The target is a GntR family transcriptional regulator from Geomicrobium.

Target sequence: MINIDPSSKEPIYRQIVTAFKEQVARGVLEQNEKIPSVRELSSQIVVNPNTISKAYQELEREGIIITVRGRGTFIAEQVVKEIVSKDIEEVKEKVKQLVLEGYYAGIEKEVMQDWVACYYNQFGGKS

Starting binder sequence: SSNKPPEELIEPEDAEEADIVMDEVFFEMMKLLDKAEEGDPELMAKYEEYNKELMRLHNLMMAGEATYKNFDELKELLKKVEALN

Computed backbone of the complex, before any changes:
Amino acid sequence: MINIDPSSKEPIYRQIVTAFKEQVARGVLEQNEKIPSVRELSSQIVVNPNTISKAYQELEREGIIITVRGRGTFIAEQVVKEIVSKDIEEVKEKVKQLVLEGYYAGIEKEVMQDWVACYYNQFGGKS
Amino acid sequence: SSNKPPEELIEPEDAEEADIVMDEVFFEMMKLLDKAEEGDPELMAKYEEYNKELMRLHNLMMAGEATYKNFDELKELLKKVEALN
């Protein structure tokens, strides 16, 4: 189930992308599993189909899903990355921005460390 | 087969195929939009025209009112969009 928060400052299409990536990372969605069509998902979560299409385009560009002509859309067989070192530096920069925001919000280092550990425990397809 | 009367509603057995074709149109339209946003007004005008048709067909599918004529229109729309990509 994908839960969308219309009051969030994060665009709805990004929320959809994140939701699919989390389900794949947690093993809820498995490789080669068929996912809903744009129309089906639009009906299920009541979201404009062009927003869903944008999310699916992003997921495909990131290698999370693959569209098979005449067959539908599926979780990619190899979701695990061909990430170049440039992408790793981009992640590092995002962590810096997150830490800076947390610092000014008064969030202690130990709290942020605990959150990171918690999310890593949720991901990776562990049972 | 493809010999269904054009004015009849799409049967459940054909609905999945129609959804697949519609998804293919959505994907091609996103490619077209990417190209149009690079500053091509004629391509943007085509995007807007085809998106209006796509939304009409999508709404018919959502309402369970799409006919086999509408399915043919969707297939033709796919061809038109692909020709621009």

All structures here are computed, and every verdict on whether a change helps, harms or preserves binding is a prediction rather than a measurement.

## Step 1: L78Y

The first change is L78Y, in the binder's third helix, where the leucine only grazes the target's R69. Once L78Y is introduced, the predicted interaction weakens, so the starting design remains the incumbent, the best design so far.

The tyrosine forms a hydrogen bond to R69, and the binder's F27 gains contact with the target's V38. However, the binder's E24 loses its salt bridge to R69. The new hydrogen bond may be poor compensation for the charge pair that disappears.

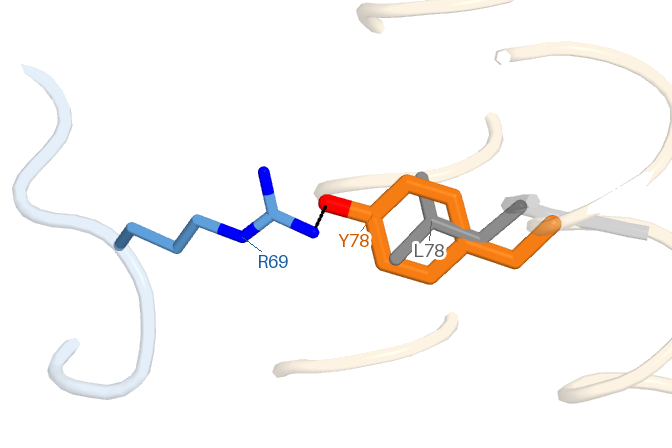
L78Y near the target's R69, with the old side chain in gray, the new one in orange and target residues in blue. In every panel, a dashed line is a polar contact in that particular model; the discussion ignores those that don't recur across predictions.

## Step 2: M61W

M61, in the binder's second helix, lies against the target's R39, and this step changes it to tryptophan. Modelled binding deteriorates after M61W, and the change is dropped.

The tryptophan still rests on R39, but the binder's neighboring M62 no longer does. An aromatic ring can pair well with arginine, yet one this large probably crowds a spot that two flexible methionines were sharing.

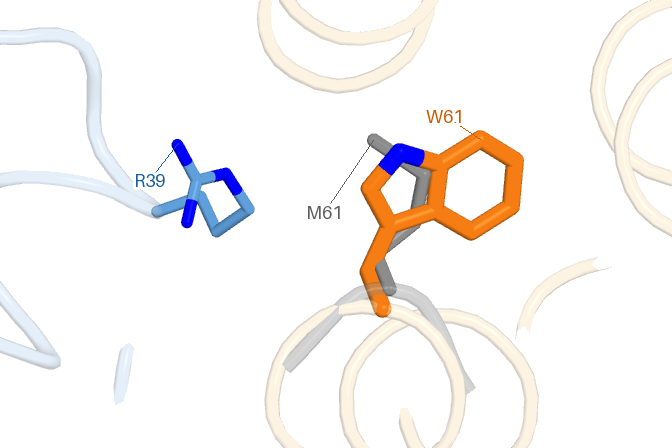
M61W beside the target's R39.

## Step 3: H58K and E82D

H58K changes a second-helix histidine that touches the target's R39 and P49. E82D shortens a third-helix glutamate that forms a salt bridge with the target's R69. Taken together, the changes appear to disfavor binding strongly in the prediction, and the incumbent stays.

The variant has no reliable bound position from which to read contacts. Lysine could be repelled by R39, and aspartate has less reach than glutamate, but the two effects cannot be separated here.

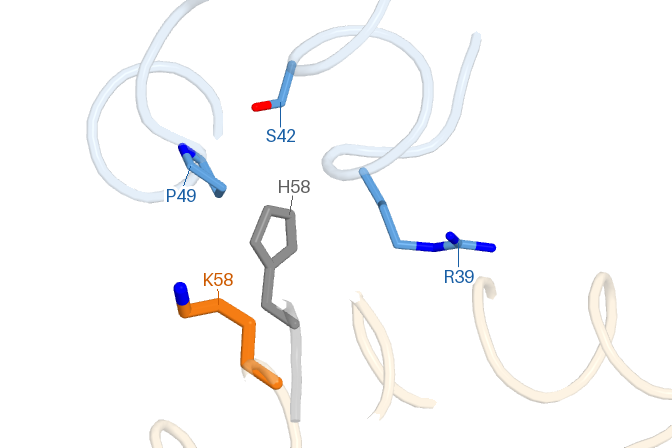
H58K with the target's R39, S42 and P49.

## Step 4: A18V

A18 sits in the binder's first helix and makes no consistent contact with the target. Adding A18V should, by the computation, make binding tighter, and this variant becomes the incumbent.

The valine makes no consistent target contact either, so the contacts do not explain the gain. A larger hydrophobic side chain might help the binder's own helices settle together, but that is conjecture.

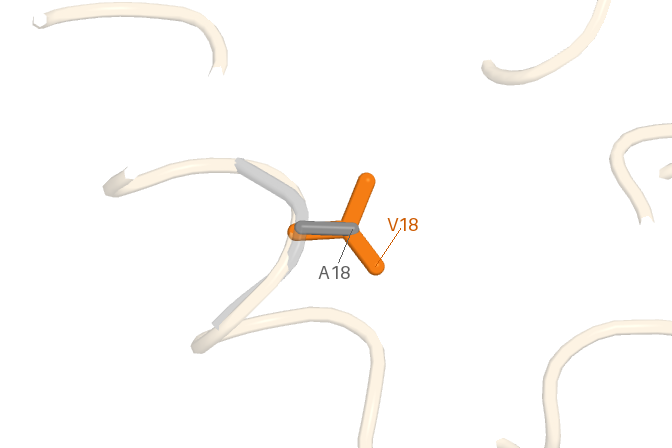
A18V, with no target residue close enough to be drawn.

## Step 5: F27N and M62W

F27N changes a first-helix phenylalanine that touches the target's Y56 and T67 in the starting model, but only brushes its S53 and E60 in the incumbent's. M62W changes a second-helix methionine lying against the target's R39 and S43. Once both are introduced, the predicted interaction weakens greatly, and neither is kept.

The variant cannot be placed on the target with confidence. Asparagine removes a broad nonpolar surface, while tryptophan adds rigid bulk where a flexible chain fitted. Either could be responsible.

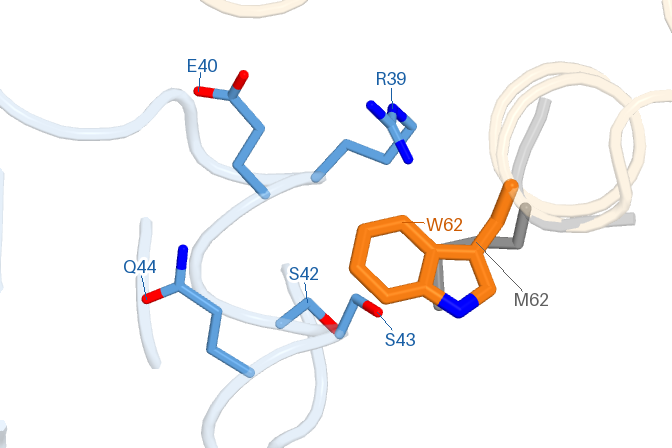
M62W, with the variant laid onto the earlier design's pose, near the target's R39, E40, S42, S43 and Q44.

## Step 6: M30V

M30, in the binder's first helix, spans the target's S53, K54 and Q57. Predicted binding remains comparable after M30V, so the incumbent keeps its methionine.

The shorter valine touches S53 and Q57 but no longer reaches K54. The binder's F27 settles against S53, while a backbone hydrogen bond from the binder's F26 to that serine disappears. These shifts may offset each other, and reaching K54 seems dispensable.

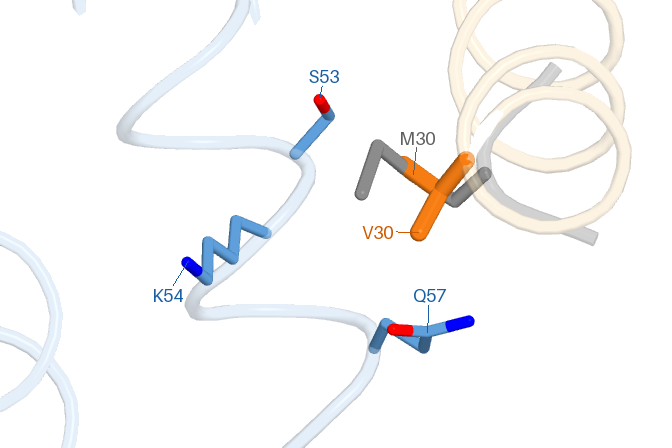
M30V facing the target's S53, K54 and Q57.

## Step 7: M62E

M62E places an acid where the binder's methionine lies along the target's R39 and S43. Taken on its own, M62E appears to disfavor predicted binding by a wide margin, and it is discarded.

The glutamate does form a salt bridge with R39, but the methionine's close fit against R39 and S43 is gone. Arginine has a hydrocarbon stem as well as a charged tip, and nonpolar cover seems to matter more here. The binder's D19 also pairs with R39 already, so a second acid may add little while being costly to take out of water.

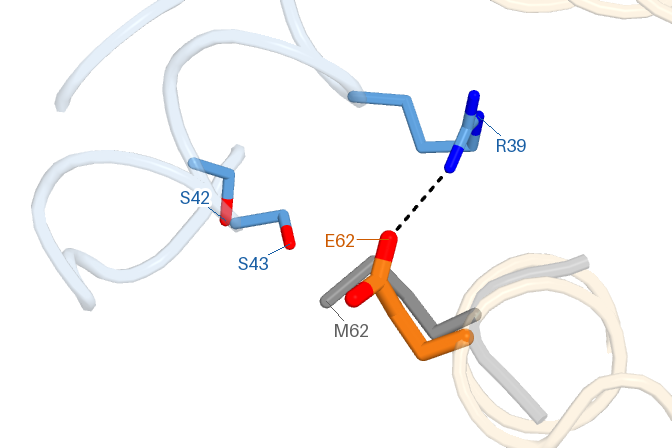
M62E with the target's R39, S42 and S43.

## Step 8: E16D and M61I

E16D shortens a first-helix glutamate that forms a salt bridge with the target's K34. M61I puts a branched side chain in place of the methionine resting on the target's R39. Adding the pair is expected to make binding much weaker, and the incumbent is unchanged.

The aspartate loses the bridge to K34 and sits near the like charge of the target's E40. The isoleucine hardly reaches R39. Both positions seem to benefit from a long side chain, although their shares of the loss are unknown.

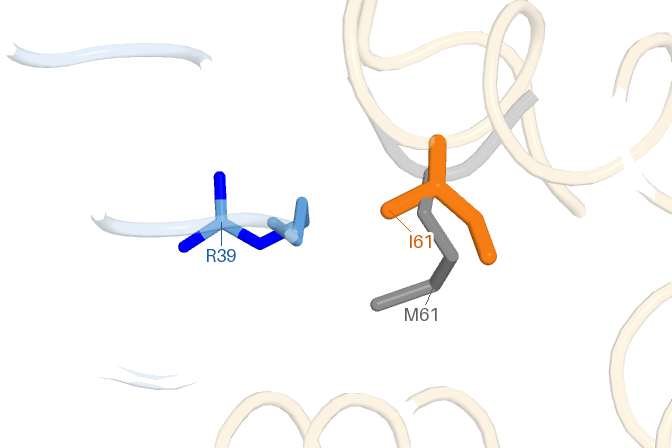
M61I next to the target's R39.

## Step 9: E24Y and M62N

The binder's E24, in the first helix, lies against the target's R69, forms a salt bridge with it and hydrogen-bonds to the backbone of G70. E24Y is combined with M62N, at the methionine touching the target's R39 and S43. Once these changes are introduced, the modelled interaction weakens sharply, and both are rejected.

No dependable bound arrangement emerges. Tyrosine cannot supply the charge that pairs with R69, and asparagine, like the earlier glutamate, makes position 62 polar. Both are plausible causes.

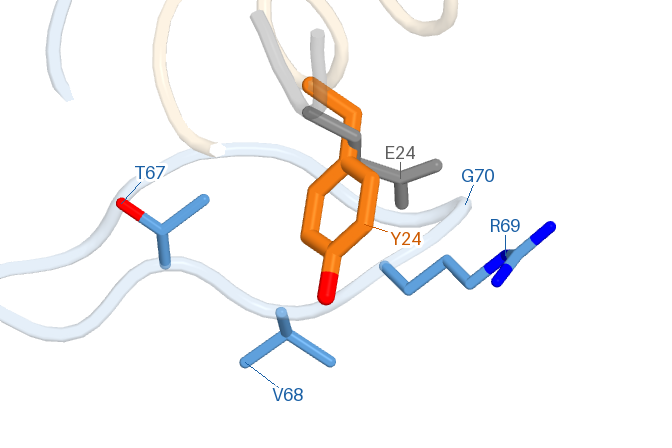
E24Y beside the target's T67, V68, R69 and G70.

## Step 10: F27Y and Y47P

F27Y adds a hydroxyl to the binder ring that skims the target's S53 and E60. Y47P changes a second-helix tyrosine in slight contact with the target's N50. Predicted binding deteriorates severely after the two changes, leaving the incumbent in place.

The model is too uncertain to show new contacts. Proline lacks a backbone NH and may disturb the second helix, or the added hydroxyl may be hard to accommodate. This step cannot say whether F27Y alone would be tolerated.

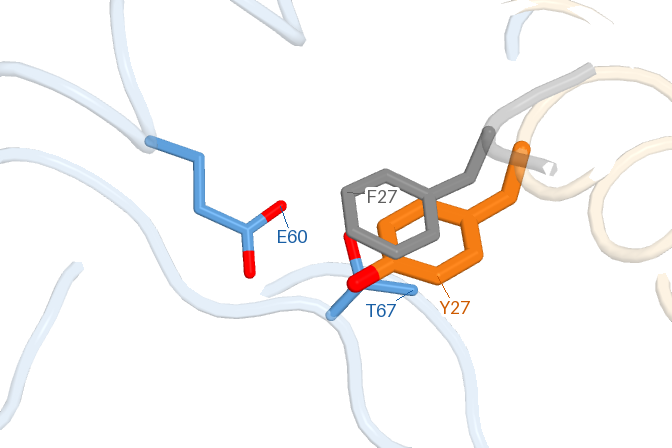
F27Y near the target's E60 and T67.

## Step 11: F26V and E82D

The binder's F26, in the first helix, nestles among the target's V38, P49 and S53 and makes a backbone hydrogen bond to S53. F26V is paired with E82D, at the salt bridge to the target's R69. Together they appear to disfavor binding heavily in the model, and neither is carried forward.

D82 keeps the salt bridge, whereas V26 retains only a glancing touch on S53. Elsewhere, the binder's F27 gains contact with V38, its E28 bridges to R69 and its L78 leans on R69. Its D19 loses contact with the target's S37, and its D34 and N51 lose hydrogen bonds to the target's Q57 and N50. Removing the ring from a largely nonpolar hollow is the likelier cause, though F26V is not tested alone.

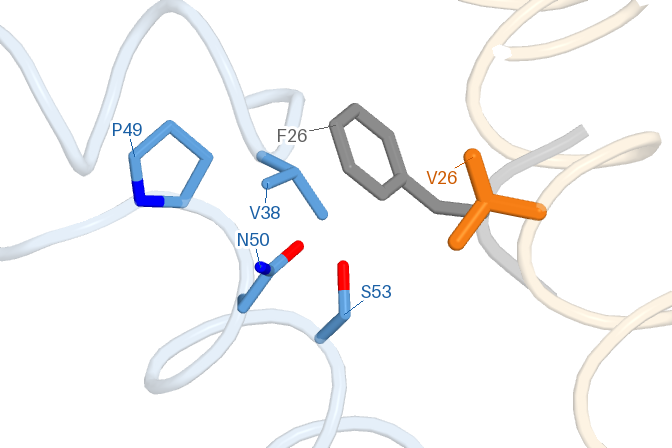
F26V among the target's V38, P49, N50 and S53.

## Step 12: E24K and F27D

E24K reverses the charge of the binder residue that holds the target's R69 and the G70 backbone. F27D puts an acid in place of the ring lightly touching the target's S53 and E60. Adding both should make modelled binding far weaker, so the incumbent stands.

The prediction yields no trustworthy placement. In the incumbent's geometry, lysine would face the positive R69 and aspartate would lie near the negative E60, so repulsion at either site could contribute.

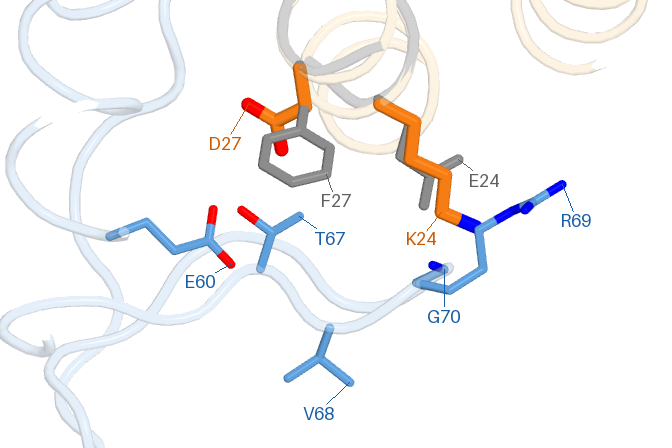
E24K and F27D, with the variant laid onto the earlier design's pose, near the target's E60, T67, V68, R69 and G70.

## Step 13: I20L

I20, in the binder's first helix, fits against the target's G70, R71 and G72. Once I20L is introduced, the predicted interaction weakens greatly, and isoleucine is retained.

Leucine still touches G70 and R71 but misses G72. The binder's D19 also loses contact with the target's S37, and its E24 loses the hydrogen bond to the G70 backbone. The two side chains are equal in size and differ in where they branch. Glycines let a partner come right up to the backbone, so the fit here probably depends on exact shape, and a small mismatch may unsettle neighboring contacts.

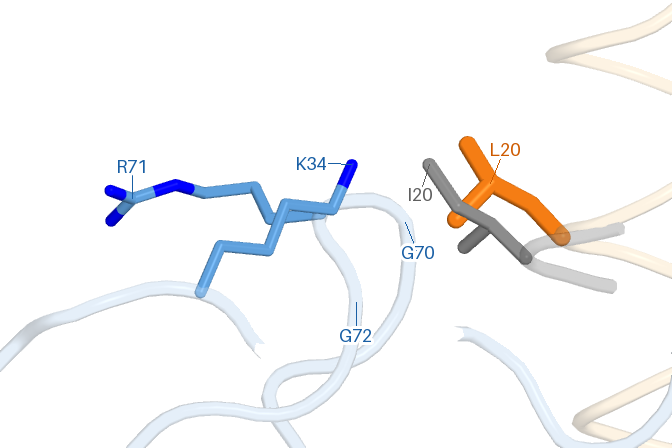
I20L with the target's K34, G70, R71 and G72.

## Step 14: E7G

E7 lies in a loop near the binder's N-terminus and has no lasting contact with the target. Computed binding remains comparable after E7G, and the change is not adopted.

The glycine makes no lasting target contact either. Neither the lost charge nor the added flexibility seems to matter at this position.

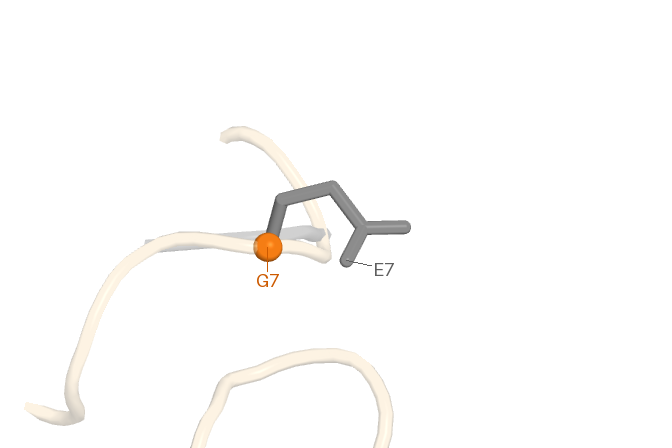
E7G, with no target residue near enough to be shown.

## Step 15: D34P and H58F

D34P changes a first-helix aspartate that hydrogen-bonds to the target's Q57 and forms a salt bridge with the target's R61. H58F changes the histidine touching the target's R39 and P49. Taken together, they appear to favor binding in the prediction, and the variant becomes the incumbent.

The proline has no stable target contact. The phenylalanine keeps R39 and P49 and adds the target's S42, while the binder's F27 gains contact with the target's V38. A larger, less polar ring plausibly suits the proline and arginine stem better than histidine does. Still, neither change is tested alone, and D34P could contribute by altering the binder's local shape.

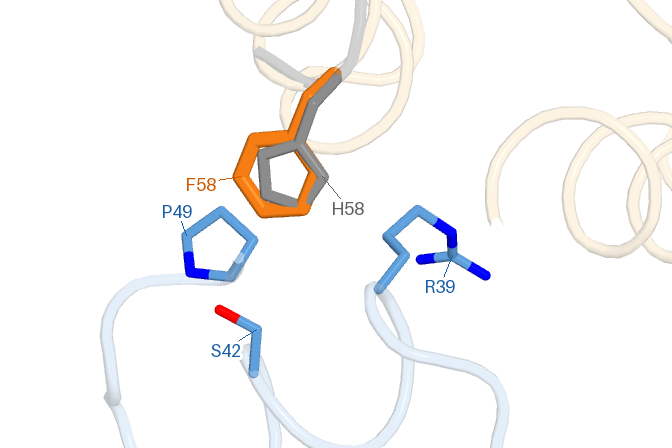
H58F against the target's R39, S42 and P49.

## Step 16: D23S

D23, in the binder's first helix, touches the target's S37 and V38 and hydrogen-bonds to the V38 backbone. Adding D23S is expected to make binding essentially no different, so the incumbent keeps its aspartate.

Serine preserves the hydrogen bond and the contact with V38 but leaves S37. The binder's I20, F26 and F27 gain contacts with the target's G72, N50 and S53, respectively, while its D19 loses S37 and its F26 no longer rests against S53. The hydrogen bond may matter more here than the negative charge.

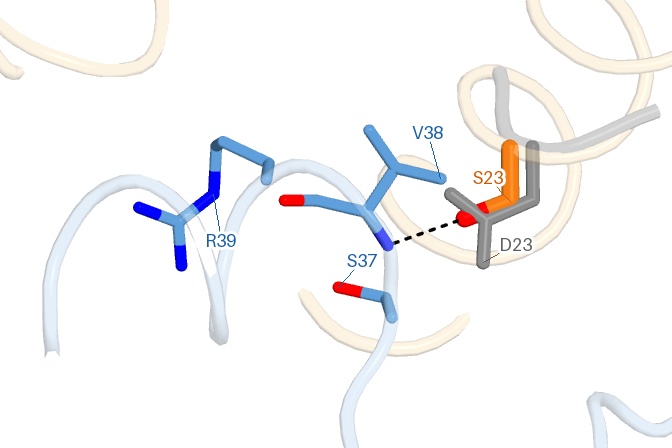
D23S beside the target's S37, V38 and R39.

## The final design and what the target favors

The best design overall is the incumbent from step 15, carrying A18V, D34P and H58F. It is predicted to bind far better than the starting design, and its interface is modelled with confidence.

Final binder sequence: SSNKPPEELIEPEDAEEVDIVMDEVFFEMMKLLPKAEEGDPELMAKYEEYNKELMRLFNLMMAGEATYKNFDELKELLKKVEALN

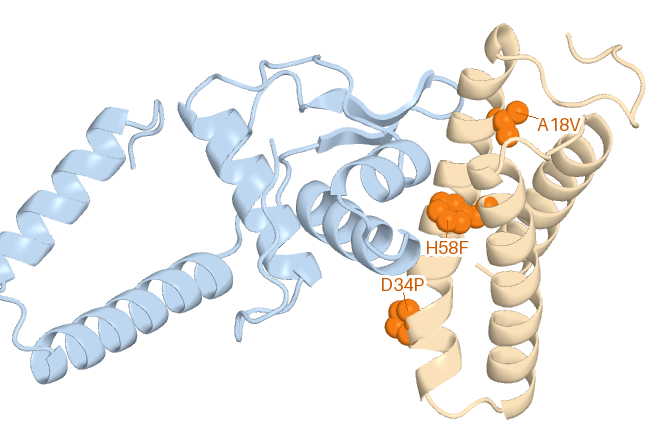
The whole final complex, with the target in pale blue, the binder in pale orange and the side chains that differ from the start as orange spheres.

The predictions favor a nonpolar core built from the binder's first two helices. Aromatic rings at binder positions 26 and 27 cover the target's V38, P49, S53, Y56 and T67, with M55 also touching P49. Isoleucine at binder position 20 suits the target's G70 and R71, where even leucine fares much worse. Around the target's R39, the preferred combination is phenylalanine at 58 with flexible methionines at 61 and 62. The support for positions 26, 27 and 58 comes from paired changes and is less direct.

Polar contacts surround this core. The favored design uses its acids E16, D19, E24 and E82 to meet the target's K34, R39 and R69, and its N51 to hydrogen-bond to the target's N50. Binder position 23 accepts either aspartate or serine as a partner for the V38 backbone, and position 30 accepts methionine or valine. Away from the target, valine is favored over alanine at 18.

The predictions argue against tryptophan at 61, an acid at 62 and tyrosine at 78, and, less directly, against positive charges facing the target's arginines. On this target, a new hydrogen bond or salt bridge is not expected to help if it comes at the cost of a close nonpolar fit or an existing charge pair.